Biochemist: The target is the bacterial large ribosomal subunit protein uL23: MRISNIINRPIVTEKSTNLTKEGKFTFDVNRSASKGAIANDINRIYGVDVVDVRTYIMPGKQRRVSRTSRETARKLWKKAVVKLKEGQTIDMFGQG

The starting nanobody, numbered sequentially along its chain, is: EVQLVESGGGVVQPGRSLRLSCAASGFIFNLHTMHWVRQAPGKGLEWIGNIGMVGKTNYNPSLKSLVTISRDDSTNTLYLQMNSLRAEDTAIYYCARGRYGIGKPGDLSNFDYWGKGTLVTVSS

Predicted starting complex, target first:
Amino acid sequence: MRISNIINRPIVTEKSTNLTKEGKFTFDVNRSASKGAIANDINRIYGVDVVDVRTYIMPGKQRRVSRTSRETARKLWKKAVVKLKEGQTIDMFGQG
Amino acid sequence: EVQLVESGGGVVQPGRSLRLSCAASGFIFNLHTMHWVRQAPGKGLEWIGNIGMVGKTNYNPSLKSLVTISRDDSTNTLYLQMNSLRAEDTAIYYCARGRYGIGKPGDLSNFDYWGKGTLVTVSS
């Protein structure tokens, strides 16, 4: 099965959970995705109206390779915070 | 096109365990809350529980000790583990996708796609 490359997964942290109270939802997205493409995909996937998108290039976690003391370079990823039209929501936790 | 296909039903003896599967296709599985619902013969629909996008589970309080819901996003599969089955657990078991990712218990208008169901019969 082929999965869209634009929206990879939801991001759930204490900060992102608090943002949902402001109608903002956080996702890991394809690094090459434009804000317009992100908004269009969120609109299509959830049937919502995205009114704002902000993106950030984030460092990944450092990891050891095998059992050496050397650490690998961090893999960069793109975070997107989308804001929905007032009164709309995405239920990321199954409880509303 | 969205498809949900349940499997793993059949005739089982009381006291046994059974795991049901729901194969999902036609949508990005890891971006949706998924639900299990059952219908016993001659009865209404009973919500069993759900599992959110990051794996948080919520259960019907009356069934909480008897069932476990899990998901495998790498294979697009939803699971229902049922233990210590009783005759009253005889039912058609459905998987369903939550609308807008909403998983409110008991409100069928919040599910936009349903599987065709798999029959579980608990009988000696």

Structural biologist: All the structures and binding outcomes we discuss are computed predictions, not measurements.

Biochemist: What does G52Q+Y100R do to the nanobody?

Structural biologist: It ranks far lower than the start, which remains the current lead. In CDR2, G52 grazes target M92, F93 and G94, while Y100 in CDR3 rests against target Y46, G47 and V48. The mutant has no reliable pose, so crowding by glutamine is only a guess.

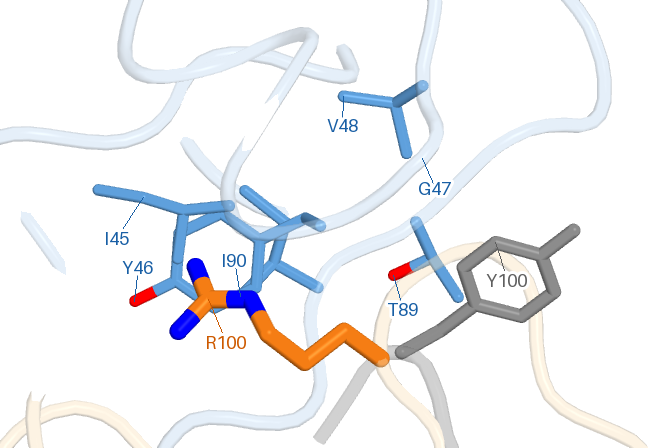
Y100R overlaid on the starting pose near target Y46, G47 and V48, with the old side chain gray, the new one orange and target residues blue. Only one of the repeated predictions is pictured each time, with dashes for its possible hydrogen bonds; a bond that most other predictions lack is treated as absent in the text.

Biochemist: And G52K+Y100F, at the same positions?

Structural biologist: This too is a much poorer predicted binder, with no trustworthy placement. Phenylalanine preserves the aromatic ring, so I suspect position 52 lacks room for a long side chain, though neither change is isolated.

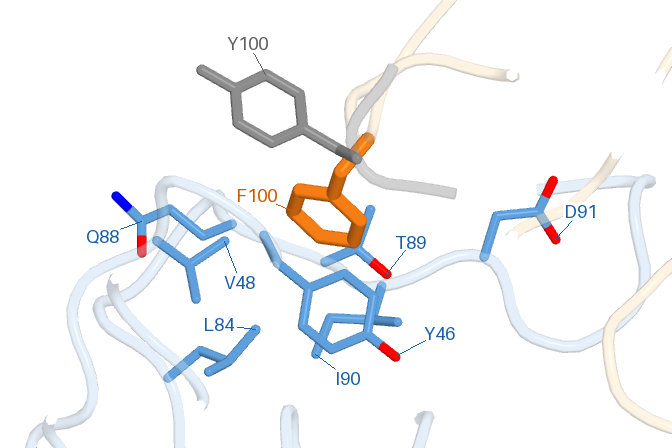
Y100F overlaid on the starting pose, near target Y46, V48 and I90.

Biochemist: How about K56Y+G103Q?

Structural biologist: It ranks lower. K56 in CDR2 only brushes target F93 and Q95, and G103 in CDR3 has no consistent partner. The mutant's pose is uncertain, and those sparse contacts don't explain the drop.

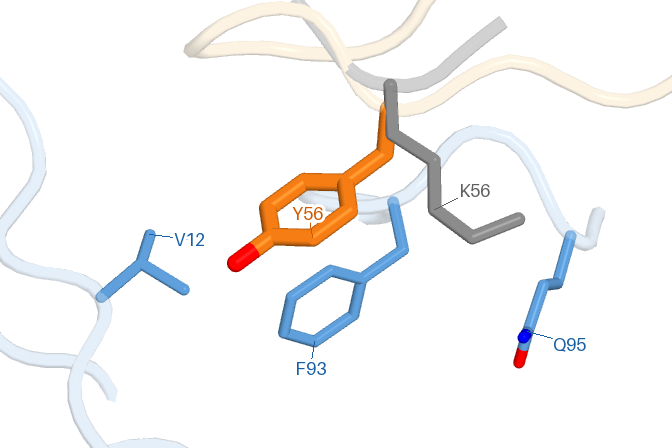
K56Y beside target V12, F93 and Q95.

Biochemist: What happens with I28S+Y100G?

Structural biologist: It ranks higher and becomes the current lead. In CDR1, I28 lies against target S4, whereas serine just grazes target I3. G100 gives up the tyrosine's packing but forms a backbone-to-backbone hydrogen bond with target D91. Glycine's flexibility may let the main chain approach, although either change could supply the gain.

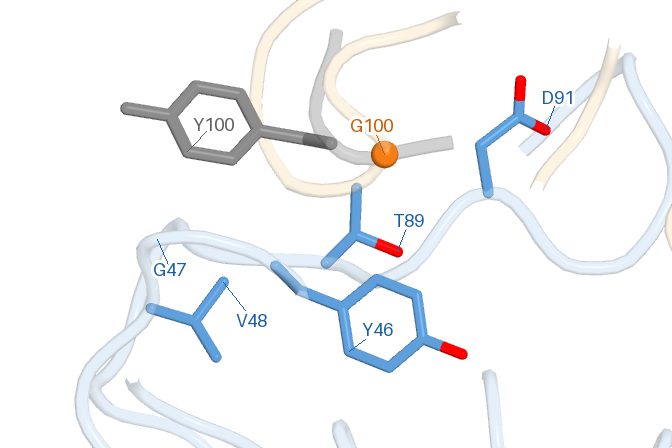
Y100G with target Y46, G47, V48 and D91.

Biochemist: Building on that, L31I+P105A?

Structural biologist: The pair is predicted to be strongly deleterious, and no clear pose emerges. L31 in CDR1 nestles against target I7 and R9, its backbone hydrogen bonding to target Y46. Isoleucine branches closer to the backbone and might fit poorly there. P105 makes no lasting contact but could shape CDR3.

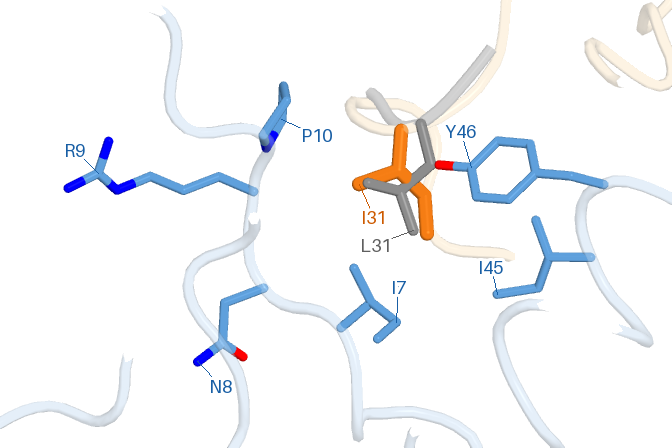
L31I among target I7, R9, P10 and Y46.

Biochemist: Where does F29I+V54L land?

Structural biologist: It ranks far lower, without a dependable pose. In the current lead, V54 in CDR2 sits against target V12, while F29 has no steady target partner. Leucine might be too bulky, or the phenylalanine might support CDR1 from within.

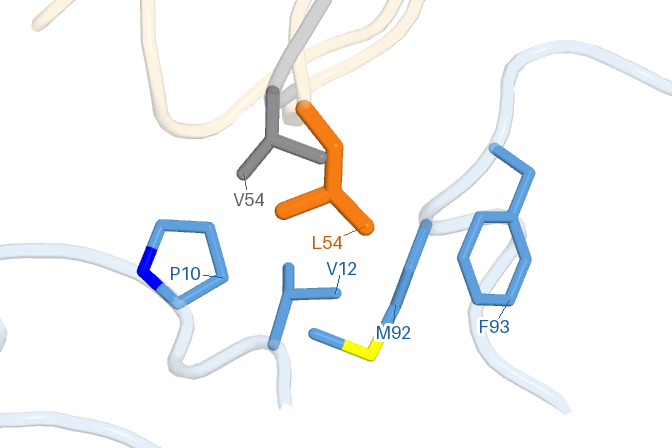
V54L near target P10, V12, M92 and F93.

Biochemist: And S28D+V54L?

Structural biologist: That is a poorer predicted binder, despite added contacts. D28 meets target I3 and hydrogen bonds to target S4's backbone, and L54 reaches target P10 as well as V12. Binder T33 gains packing against target D91, and binder G101 a backbone bond with target T89. However, the bond from G100 to target D91 disappears, which may outweigh those additions.

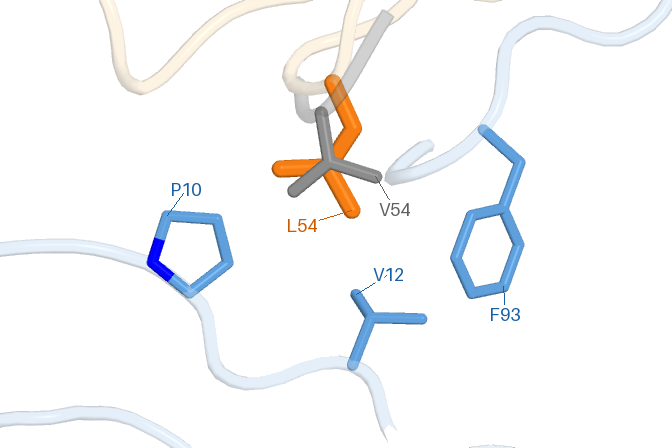
V54L with target P10, V12 and F93.

Biochemist: What about G26Y+N30Q, both in CDR1?

Structural biologist: It is predicted to be neutral, so the current lead stays. Either amide at position 30 hydrogen bonds to the backbone of target N8, suggesting some tolerance for length. Position 26 merely shifts its glancing contact from target M1 to R2 and I3.

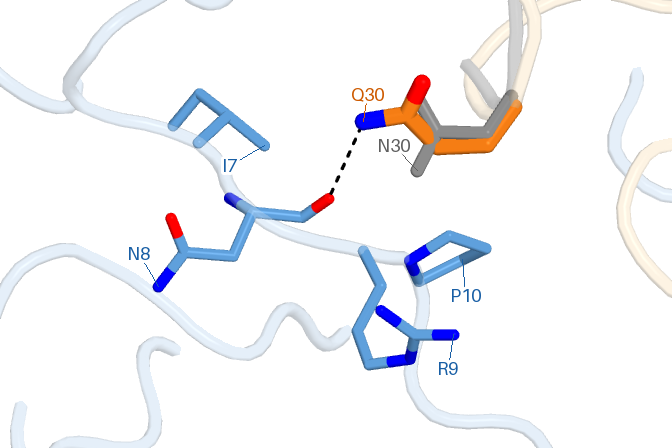
N30Q beside target I7, N8, R9 and P10.

Biochemist: How does G100M+G101F fare?

Structural biologist: It ranks much lower and cannot be placed with confidence. G100 bonds to target D91's backbone, and G101 skims target Y46, V48, T89 and I90. Two large hydrophobic side chains together may obstruct that close approach.

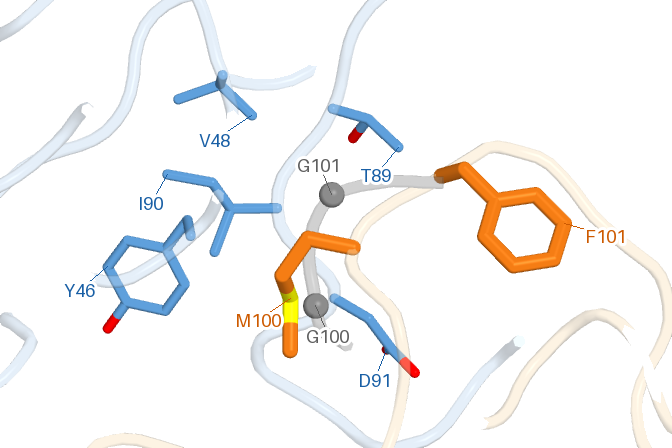
G100M+G101F near target Y46, V48, T89, I90 and D91.

Biochemist: What comes of N30G+N58R?

Structural biologist: It is predicted to be deleterious. Glycine loses the bond to target N8 and only brushes target P10. In CDR2, N58 hydrogen bonds to the backbone of target F93 and G94, whereas arginine leans on target Q95 instead. Losing either amide could account for the decline.

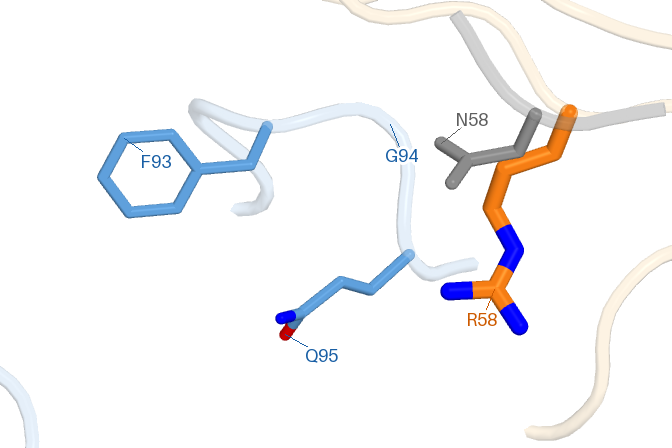
N58R beside target F93, G94 and Q95.

Biochemist: And F27Y+G101Q?

Structural biologist: This is a better predicted binder and takes over as the current lead. Where glycine made only light contact, Q101 hydrogen bonds to the backbone of target Y46 and G47 and rests on V48. Neighbouring binder I102 gains a bond from its backbone to target T89, plus packing against target Q95. In CDR1, Y27 grazes target R2 and I3, where phenylalanine had no regular contact. Glutamine's reach looks the likelier cause, but the changes come together.

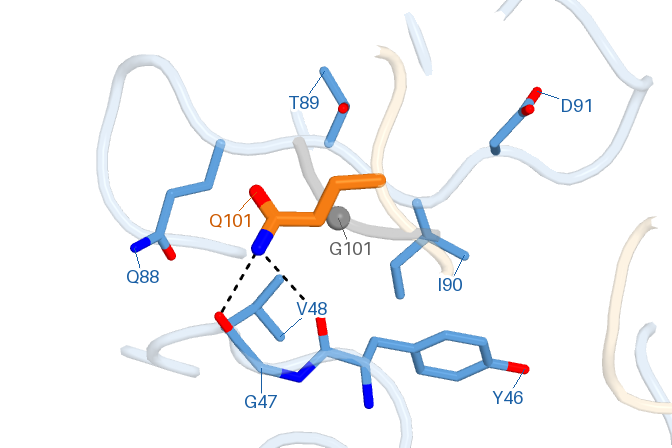
G101Q with target Y46, G47, V48 and T89.

Biochemist: What does L31F+N110S do?

Structural biologist: It ranks far lower, with no convincing pose. A rigid ring may not fit where L31 meets target I7 and R9. Serine may also be too short to keep the hydrogen bond that N110, in CDR3, makes to target G96's backbone.

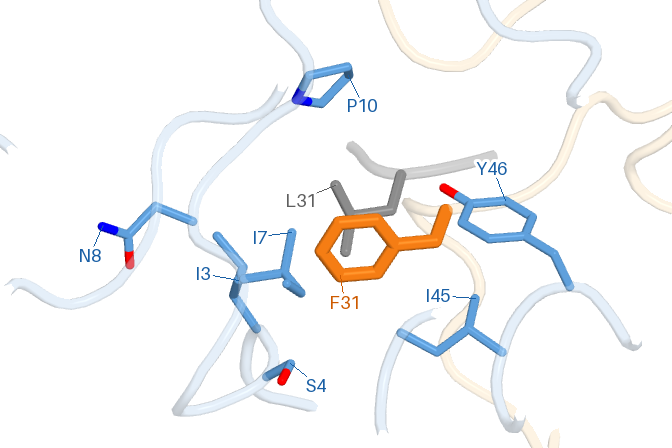
L31F among target I7, N8, P10 and Y46.

Biochemist: How about Y27F+T33S?

Structural biologist: The mutant ranks lower. T33 in CDR1 hydrogen bonds to target D91's backbone and presses against target G94, but serine only skims both. Threonine's methyl group may provide packing and orient the hydroxyl. F27 now lies against target R2 and N110 against target G96, apparently without compensating.

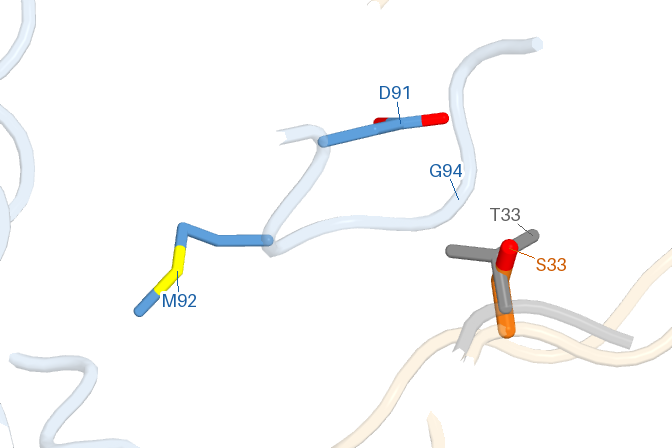
T33S near target D91, M92 and G94.

Biochemist: And S28I+G103M?

Structural biologist: That pair is predicted to be deleterious. In the current lead, S28 hydrogen bonds to target S4's backbone; isoleucine has no hydroxyl and settles against target I3. G103 brushes target G96, while methionine finds no stable partner. The bonds from Q101 to target Y46 and from I102 to target T89 also vanish, suggesting that CDR3 shifts.

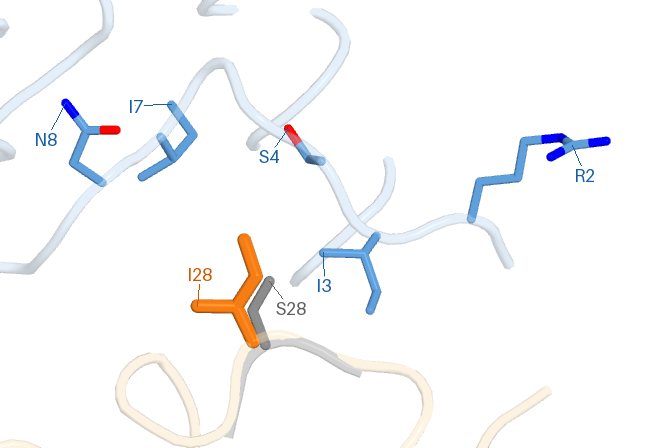
S28I beside target R2, I3 and S4.

Biochemist: Where does V54L+Q101G fall?

Structural biologist: It is a far poorer predicted binder, and its placement is unresolved. Glycine removes the amide that bonds to target Y46 and G47, while leucine adds bulk beside target V12. All three mutants containing V54L rank lower, though each carries another change.

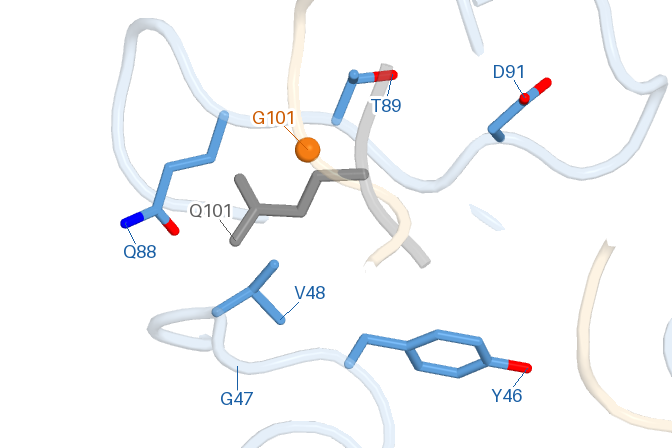
Q101G with target Y46, G47, V48 and T89.

Biochemist: What about N58L+R99W?

Structural biologist: It ranks lower. Leucine resembles asparagine in size, but its side chain cannot hydrogen bond to target F93 and G94, and it contacts target Q95 instead. In CDR3, arginine and tryptophan at 99 both just graze target I45 and Y46, so the missing amide is the more plausible cause.

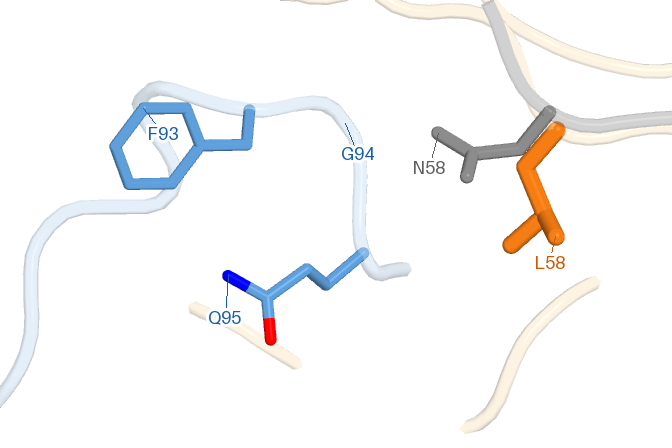
N58L beside target F93, G94 and Q95.

Biochemist: How does Y27Q+M53L compare?

Structural biologist: It is predicted to be strongly deleterious. M53 in CDR2 fits against target P10, Y46 and M92 and pairs backbones with M92. Leucine keeps all of this except Y46, perhaps lacking methionine's flexible reach. Q27 stays peripheral, near target R2, S4 and N5, while binder I102 loses its bond to target T89. Either change could contribute.

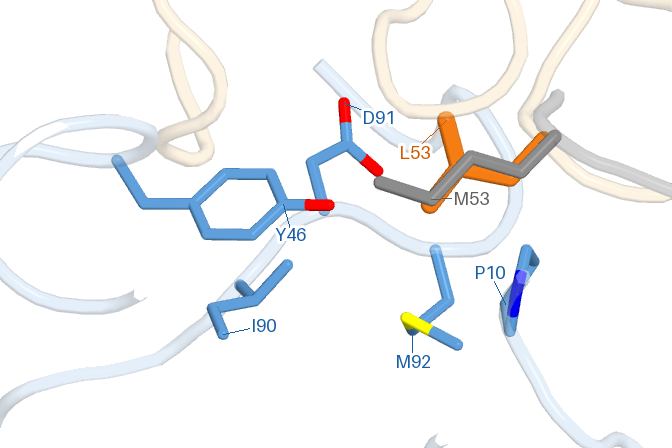
M53L among target P10, Y46 and M92.

Biochemist: And N50S+Y113W?

Structural biologist: This is predicted to be beneficial and becomes the current lead. S50 in CDR2 touches target G94 and bonds to its backbone, just as asparagine does. Neither aromatic residue at 113, in CDR3, steadily contacts the target. Binder T33 gains a bond to target G94's backbone, while Q101 loses its bond to target Y46. The contacts don't clearly explain the improvement.

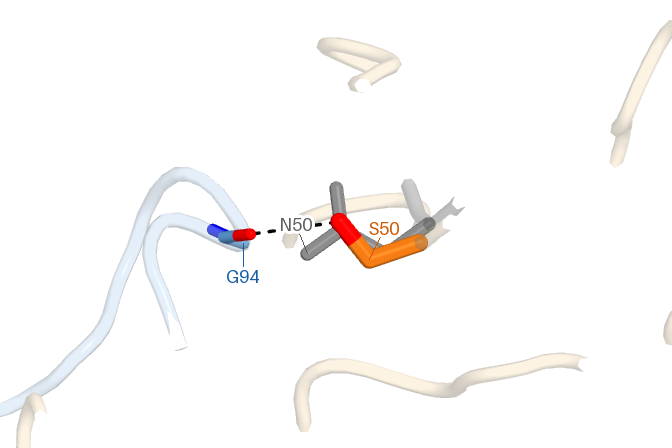
N50S next to target G94.

Biochemist: What happens with V54I+P105S?

Structural biologist: It ranks lower, leaving the current lead in place. Isoleucine retains target V12 and adds F93, and S105 brushes target Q95, where proline had no consistent contact. The added contacts don't account for the drop; crowding at 54 or a looser CDR3 might.

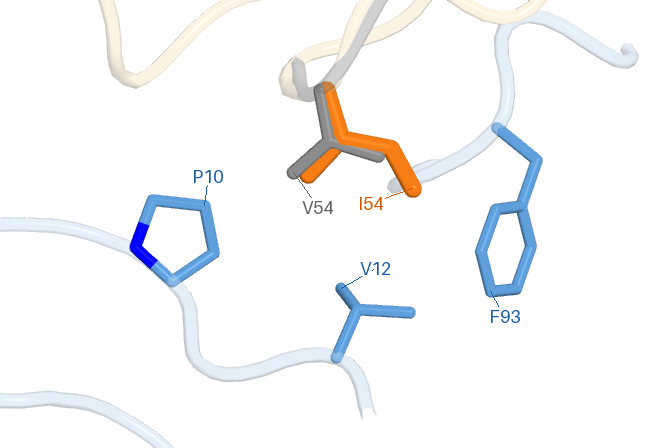
V54I near target P10, V12 and F93.

Biochemist: Which design ranks highest overall?

Structural biologist: The one carrying F27Y+I28S+N50S+Y100G+G101Q+Y113W, a far better predicted binder than the start, with a confidently modelled interface: EVQLVESGGGVVQPGRSLRLSCAASGYSFNLHTMHWVRQAPGKGLEWIGSIGMVGKTNYNPSLKSLVTISRDDSTNTLYLQMNSLRAEDTAIYYCARGRGQIGKPGDLSNFDWWGKGTLVTVSS

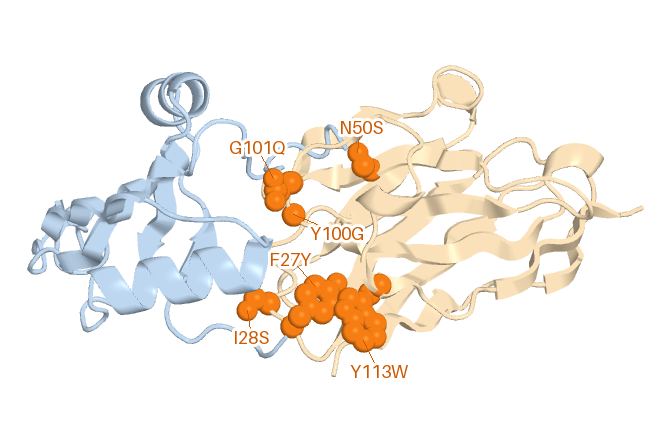
The whole final complex, with the target pale blue, the binder pale orange and side chains that differ from the start as orange spheres.

Biochemist: So what does this target want from a binder?

Structural biologist: The predictions favor hydrogen bonds to its exposed backbone, largely from uncharged polar side chains. Binder S28 and N30 reach target S4 and N8. Binder T33, S50, N58 and N110 engage the target's tail between D91 and G96, and the longer Q101 reaches target G47. The binder's main chain contributes too: G100, I102 and G103 bond to target D91, T89 and G96 respectively.

They also favor closely fitted hydrophobic residues: leucine at 31 against target I7 and R9, methionine at 53 against target P10, Y46 and M92, and valine at 54 against target V12. Binder K56 adds packing against target F93.

They argue against long side chains at binder positions 52, 100 and 103, larger ones at 54, reshaping L31 or M53, trimming T33, and removing the amides at 30, 58 or 101. Because the changes come in pairs, each preference is an inference. Extra packing alone does not reliably improve predicted binding, especially when a hydrogen bond to the target's backbone is lost.